User: What surface does this minibinder cover on its target, a FeS cluster biogenesis domain-containing protein from Bacillaceae?

Target: MKIEIRDAALEELSKIQFSNSEGIRILAEFVGTCSIATDIQLQIEEKQSDDEVITESGVNFFVPEKSLESLPSIIFLDFKPGFGYKISSAEETFGYNFKLKPRNVK

Starting binder: SRAMIRALGRIMIRRLMVEEMGFEGEVVIEDLQDDKEGSHLQLVLQNKKGNLGQLALHLDKENRLDVRAIRDEDEPPRYFSYSREEVAELLRQN

Predicted complex (target, then binder):
Amino acid sequence: MKIEIRDAALEELSKIQFSNSEGIRILAEFVGTCSIATDIQLQIEEKQSDDEVITESGVNFFVPEKSLESLPSIIFLDFKPGFGYKISSAEETFGYNFKLKPRNVK
Amino acid sequence: SRAMIRALGRIMIRRLMVEEMGFEGEVVIEDLQDDKEGSHLQLVLQNKKGNLGQLALHLDKENRLDVRAIRDEDEPPRYFSYSREEVAELLRQN
Repeated sequence: MKIEIRDAALEELSKIQFSNSEGIRILAEFVGTCSIATDIQLQIEEKQSDDEVITESGVNFFVPEKSLESLPSIIFLDFKPGFGYKISSAEETFGYNFKLKPRNVK
Repeated sequence: SRAMIRALGRIMIRRLMVEEMGFEGEVVIEDLQDDKEGSHLQLVLQNKKGNLGQLALHLDKENRLDVRAIRDEDEPPRYFSYSREEVAELLRQN
């Protein structure tokens, strides 16, 4: 799987101070019976021992196997001011206004 | 078709966002793409408070419609599916 980060999204991500073990977990799940029912969430998390890590432009992404099965081989991550993160592929837009959920407080 | 999915988008704004979910807003983004599987329409709506709602529509080659509706960024999406016959009825009533 490949994640292509647009300049606007990279600029927004650069404002976040990730620790060495932190990255963005991409949670994607096909929900219900319709083809557009991919539910996507973005969460700042620590790497887990069983994570596959995708590093792009210095940002770590943790994409569980269930998420890989629900997403195309290439996704685009963009940011639209006032409209949050946008996630798409070459064939469709998955949505706008994705928020990067903050890390959980211990 | 592009005209058909746009008409369905207007219907779904009224029936789902406004009537069922109580979200009244204006379309601020319309993103329409066609591929071999059908037509895909993303709509972002903004209400008077500045809150964003979203509708995603997929109309396949057999005129079956799938819809994902989001009233609030902190609420789970709601999903709706319509058969070819139901799509035809939606279009006929409007």

Advisor: It covers strands and loops running from target G82 to K99, plus a neighboring stretch from V31 to T38. This surface offers the aromatic rings of F83 and Y96, the positive charges of K86 and K99, the acidic pair E91 and E92, and a largely nonpolar patch around I36. The binder meets it mostly with its own strands. All structures and binding effects here are computed rather than measured, and may be mistaken.

User: The starting binder is the incumbent, the best design so far. How does it fare with V28Y and Q33K?

Advisor: The pair comes out behind in the prediction. In the incumbent's first strand, V28 rests against target F83, and Q33 hydrogen-bonds to the backbone of target E92. The variant cannot be placed reliably on the target, so its contacts are unknown, and neither replacement can be singled out.

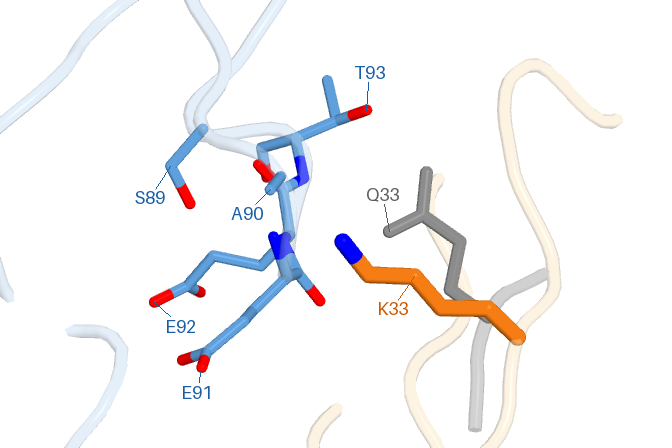
Binder Q33K near target S89 to T93, with the variant laid onto the earlier pose, the old side chain gray, the new one orange and target residues blue. Each close-up shows one of several predicted models, with close polar atoms joined by dashes; some don't hold up in repeat predictions, and the text doesn't count them.

User: What about Q33F alone?

Advisor: It is expected to reduce affinity. Phenylalanine's side chain cannot make glutamine's hydrogen bond to the target E92 backbone, and a bulky ring may be a poor match for this acidic spot. That remains an inference, since the new binding arrangement is uncertain.

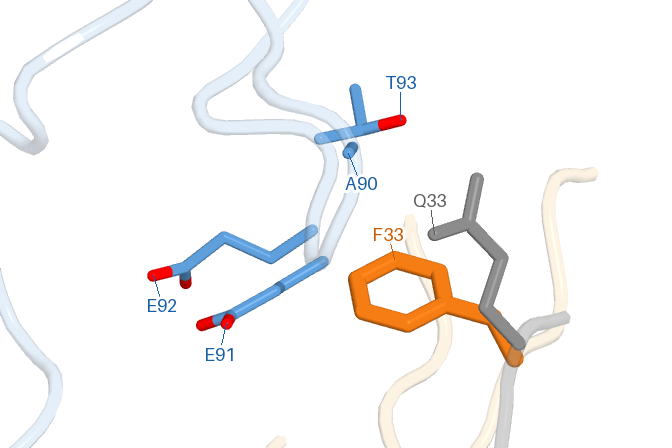
Binder Q33F with target A90, E91, E92 and T93.

User: How does a round with I29E and Y79F go?

Advisor: The predicted effect is negative. Binder I29, in the first strand, lies against target F83 and Y96, while binder Y79, in the fifth, covers target V31, C34 and A37. No dependable complex emerges for the variant. Putting a charge against aromatic rings could be costly, but the loss of the tyrosine hydroxyl might also matter.

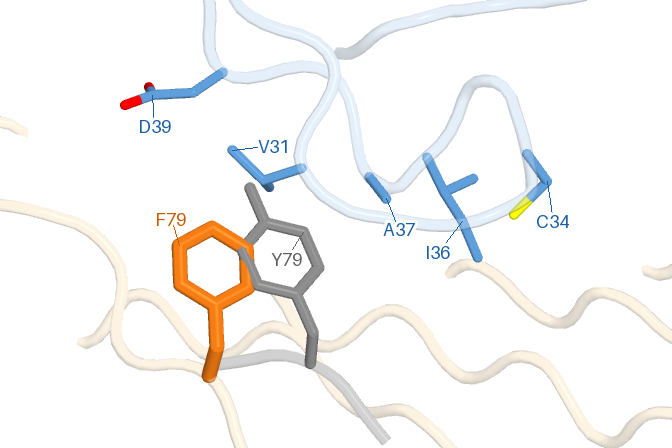
Binder Y79F with target V31, C34, I36, A37 and D39.

User: And Q54Y with E73N?

Advisor: This variant is expected to be a weaker binder. Q54, in the binder's third strand, touches target Y96 and hydrogen-bonds to its backbone. Binder E73, in a loop, has a hydrogen bond to target N97 and a salt bridge with K99. Tyrosine is bulkier than glutamine, and asparagine is shorter than glutamate and uncharged, but the variant's placement is too doubtful to show which change matters.

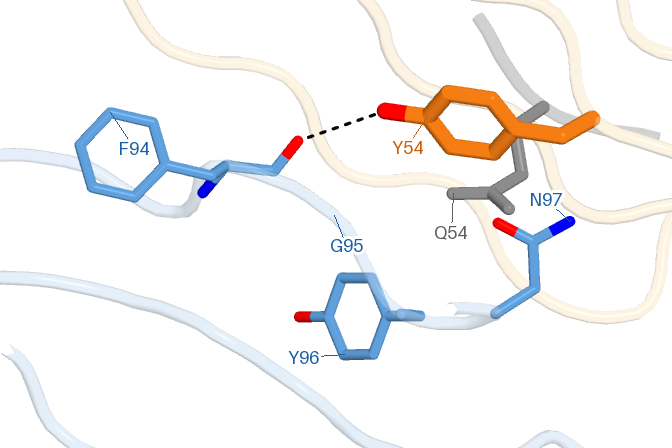
Binder Q54Y with target F94, G95, Y96 and N97.

User: What happens when M21L accompanies I29E?

Advisor: The combination is computed to be unfavorable. M21, in the binder's first helix, has no lasting target contact, whereas I29E again swaps a hydrophobic partner of target F83 and Y96 for a carboxylate. The new contacts are unresolved. Suspicion falls on I29E because both variants carrying it trail, though neither isolates it.

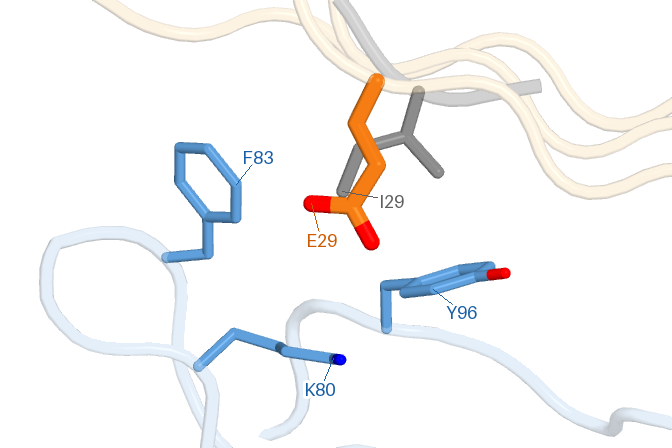
Binder I29E with target K80, F83 and Y96.

User: What do P77I and S81T do?

Advisor: They come out behind in the prediction. Binder P77, in a loop, only grazes target D39, and binder S81, in the fifth strand, only grazes target T33. Such slight contacts don't explain the result, and there is no trustworthy model of the new interface.

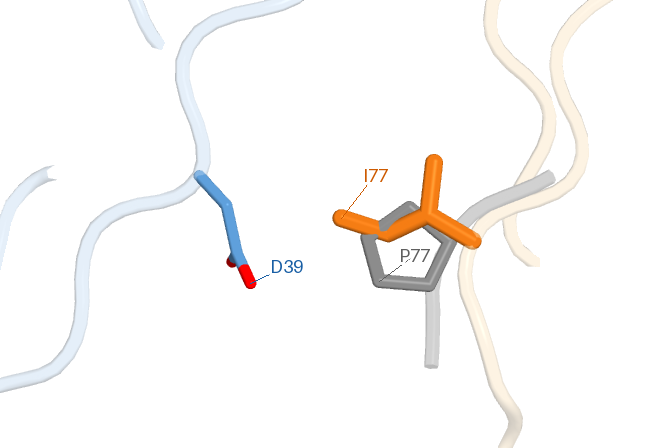
Binder P77I with target D39.

User: How about Q54L with P77L?

Advisor: Together they are expected to reduce affinity. Leucine cannot reproduce binder Q54's side-chain hydrogen bond to the target Y96 backbone, and removing proline may loosen the binder loop near target D39. Either could contribute, but how this variant sits on the target is unclear.

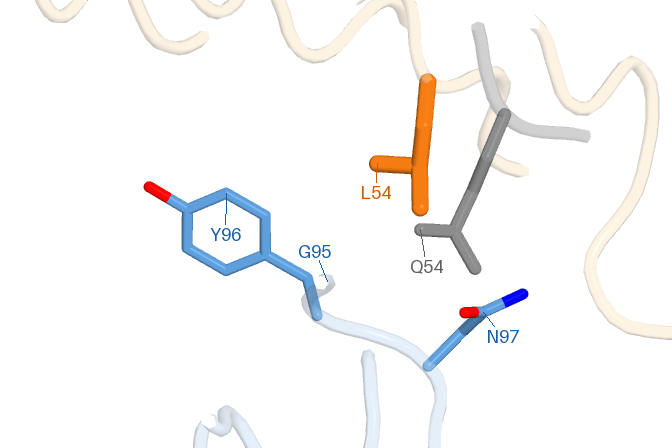
Binder Q54L with target G95, Y96 and N97.

User: And D31L by itself?

Advisor: Its predicted effect is negative. From the binder's first strand, D31 forms a salt bridge with target K86 and hydrogen bonds with T93 and Y96. Leucine has a similar branched shape but can supply none of these. Although the variant has no reliable pose, the result suggests that this site needs aspartate's polar chemistry.

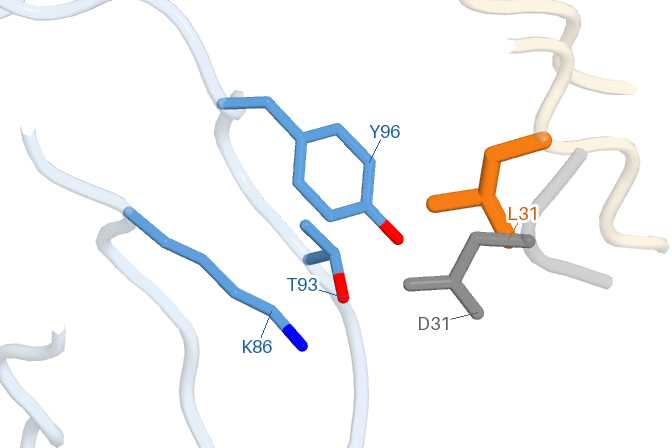
Binder D31L with target K86, T93 and Y96.

User: What does E73Q give?

Advisor: It comes out about level in the prediction, so the starting design remains the incumbent. Glutamine still leans against target K99, but the salt bridge is gone, as is the hydrogen bond to target N97. Those interactions seem to add little, perhaps because water competes for them.

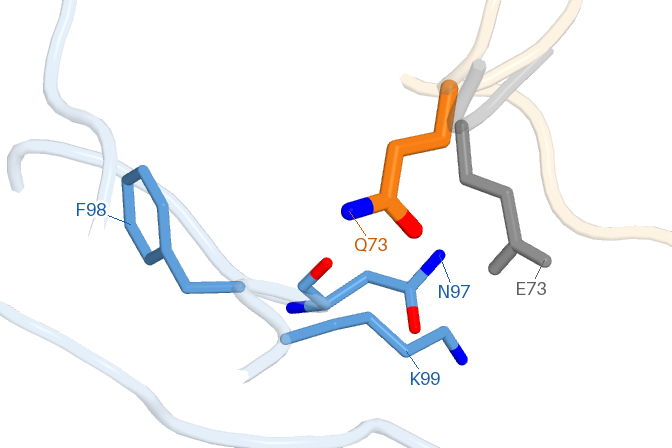
Binder E73Q with target N97, F98 and K99.

User: What about a round combining D35T and V44L?

Advisor: The pair is expected to enhance affinity, and this design becomes the incumbent. Binder D35, in the first strand, puts a negative charge near target E91, while the neutral threonine just brushes that residue. In the binder's second strand, L44 meets target F83 and Y96 as valine does, with a larger side chain. Relief of repulsion and fuller packing are both plausible, and their shares cannot be separated. Elsewhere, binder Q33 gains a hydrogen bond to the target T93 backbone, though binder E37 now brings its own negative charge close to target E91.

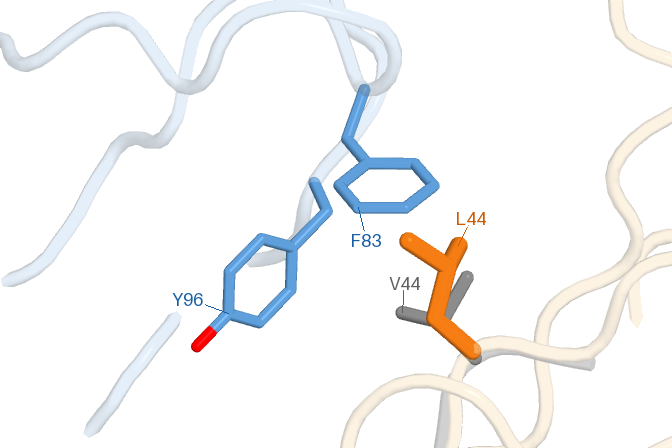
Binder V44L with target F83 and Y96.

User: With those carried forward, what does H58F do?

Advisor: It is computed to be roughly neutral and is not kept. In this incumbent, third-strand H58 lies against target I36, and phenylalanine does the same. Binder R68 also picks up contact with I36. Either ring appears to serve here.

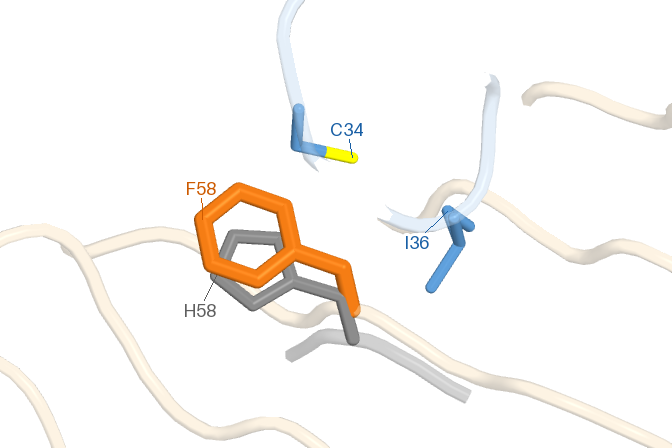
Binder H58F with target C34 and I36.

User: And D34E?

Advisor: Predicted affinity is about unchanged, so the incumbent stays. Neither acid makes a persistent target contact from this first-strand position. Binder E37 is no longer close to target E91, binder R68 loses its hydrogen bond to the target T38 backbone, and binder E73 loses packing against target K99. These shifts may be minor or may offset one another.

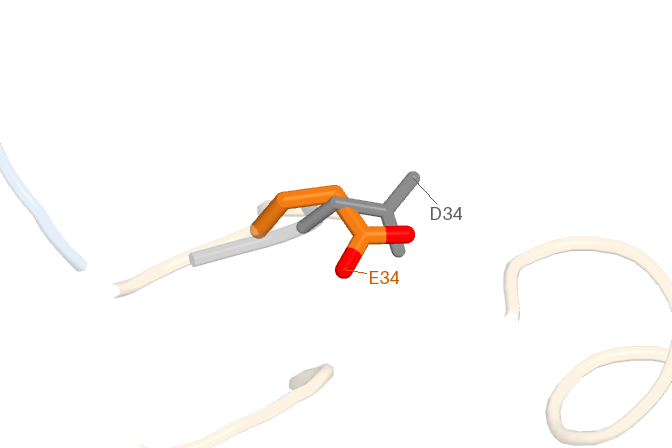
Binder D34E, with no target residue near enough to draw.

User: How do I29P and H58M fare together?

Advisor: They come out far behind in the prediction. The incumbent's I29 contacts target F83 and Y96, and its H58 contacts target I36, but the variant yields no credible interface to compare. Proline lacks a backbone amide hydrogen and often disrupts strands, so it may distort the binder's first strand. A contribution from methionine cannot be excluded.

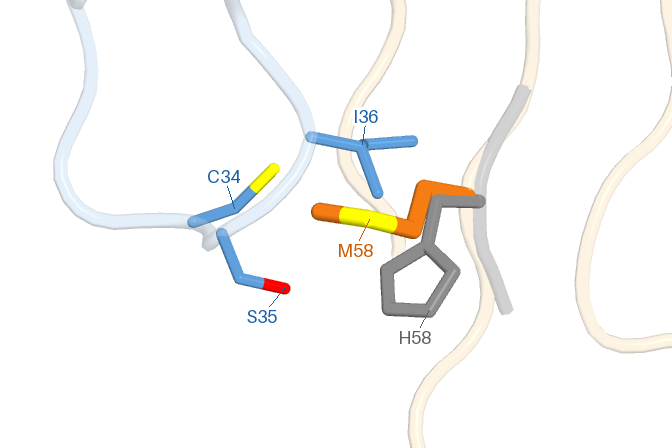
Binder H58M near target C34, S35 and I36, with the variant laid onto the earlier pose.

User: What is the effect of Q42F?

Advisor: This design is expected to be a much stronger binder and takes over as the incumbent. Q42, in the binder's second strand, touches target T93 and hydrogen-bonds to its backbone. Phenylalanine gives up that bond but spreads across target T93, G95 and Y96. Glycine has no side chain, so G95 probably leaves room for a broad ring to lie against the target strand.

Nearby contacts adjust too. Binder D31 gains packing against target T93, and binder H58 regains a hydrogen bond to target S35. Binder Q33 trades its bond to the target T93 backbone for contact with E91, while binder Q54 and E73 lose packing against target Y96 and K99, respectively.

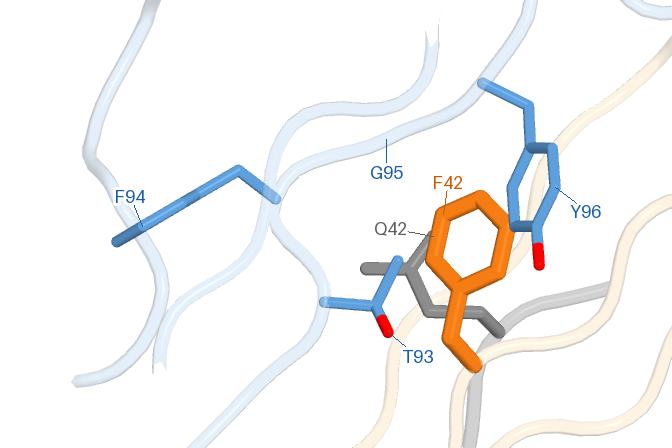
Binder Q42F with target T93, F94, G95 and Y96.

User: On that background, what about H40N and A88E?

Advisor: The predicted effect is about neutral, and neither replacement is retained. Like histidine, asparagine at this second-strand binder position touches target E92, and it adds a hydrogen bond to the E91 backbone. Position 88, in the binder's second helix, has no consistent target contact either way. Meanwhile, binder D66 loses its hydrogen bonds to target S35, and binder Y79 loses contact with target C34, which may cancel any gain.

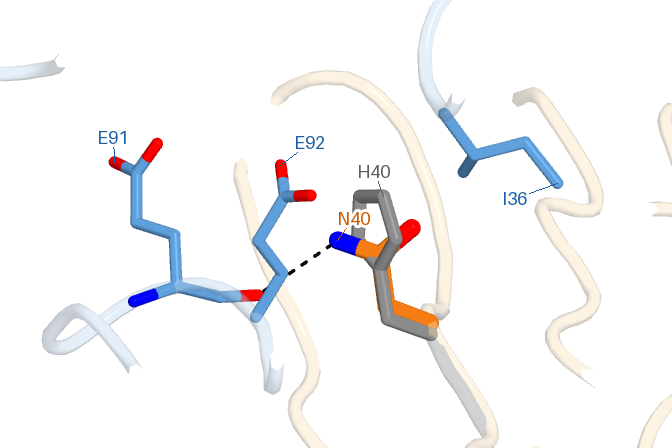
Binder H40N with target I36, E91 and E92.

User: And D31P?

Advisor: It is computed to be strongly unfavorable. Proline makes no sustained target contact, giving up aspartate's salt bridge with target K86 and its hydrogen bonds and packing with T93 and Y96. Binder Q33 also loses contact with target E91 and E92, and binder H58 loses packing against target S35. Together with D31L, this points to the importance of the aspartate's polar network, with strand distortion a possible added cost.

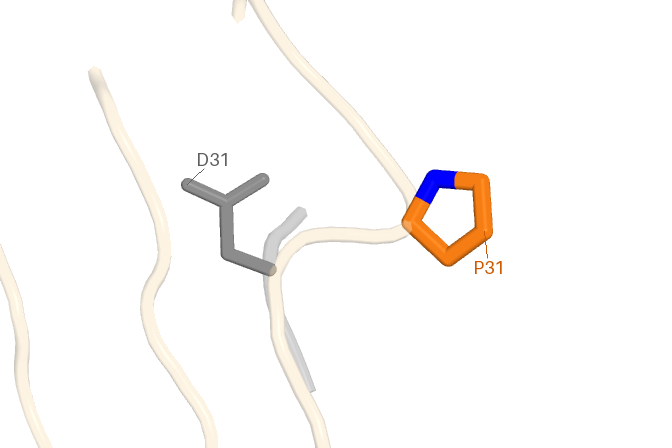
Binder D31P, with the old binder laid onto the new pose and no target residue near enough to draw.

User: Which design is best overall, and what does this target want from a binder?

Advisor: The best carries D35T, Q42F and V44L. It comes out far ahead of the start in the prediction, with a confidently modelled interface.

Final binder: SRAMIRALGRIMIRRLMVEEMGFEGEVVIEDLQDTKEGSHLFLLLQNKKGNLGQLALHLDKENRLDVRAIRDEDEPPRYFSYSREEVAELLRQN

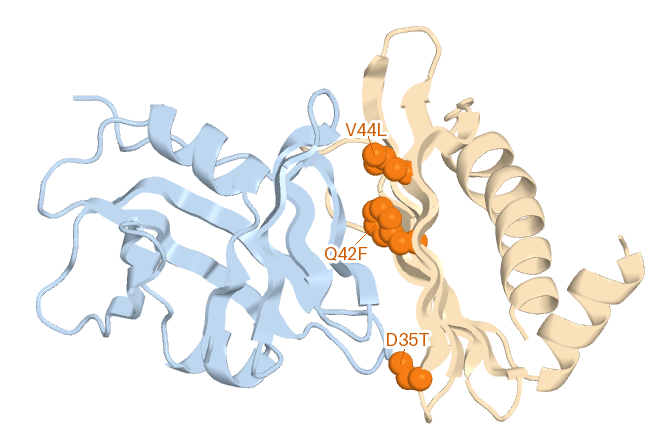
The whole final complex, with the target pale blue, the binder pale orange and the side chains from D35T, Q42F and V44L as orange spheres.

The predictions favor hydrophobic cover over target F83, G95 and Y96. The clearest gain is an aromatic ring at binder position 42, alongside aliphatic side chains at 28, 29, 44 and 52. They also favor aspartate at binder 31, facing target K86, T93 and Y96, and glutamine over phenylalanine at binder 33. A neutral residue at binder 35, beside target E91, is supported only in combination with leucine at 44.

Binder Q54, D66 and R68 hydrogen-bond to the target backbone, and binder Y79 covers target C34 and A37, though none of these is tested alone. There is some latitude at binder 58, which accepts histidine or phenylalanine, and at 73, where the charge appears dispensable. The predictions argue against leucine or proline at binder 31 and, less certainly because those replacements come in pairs, against glutamate or proline at 29 and leucine or tyrosine at 54.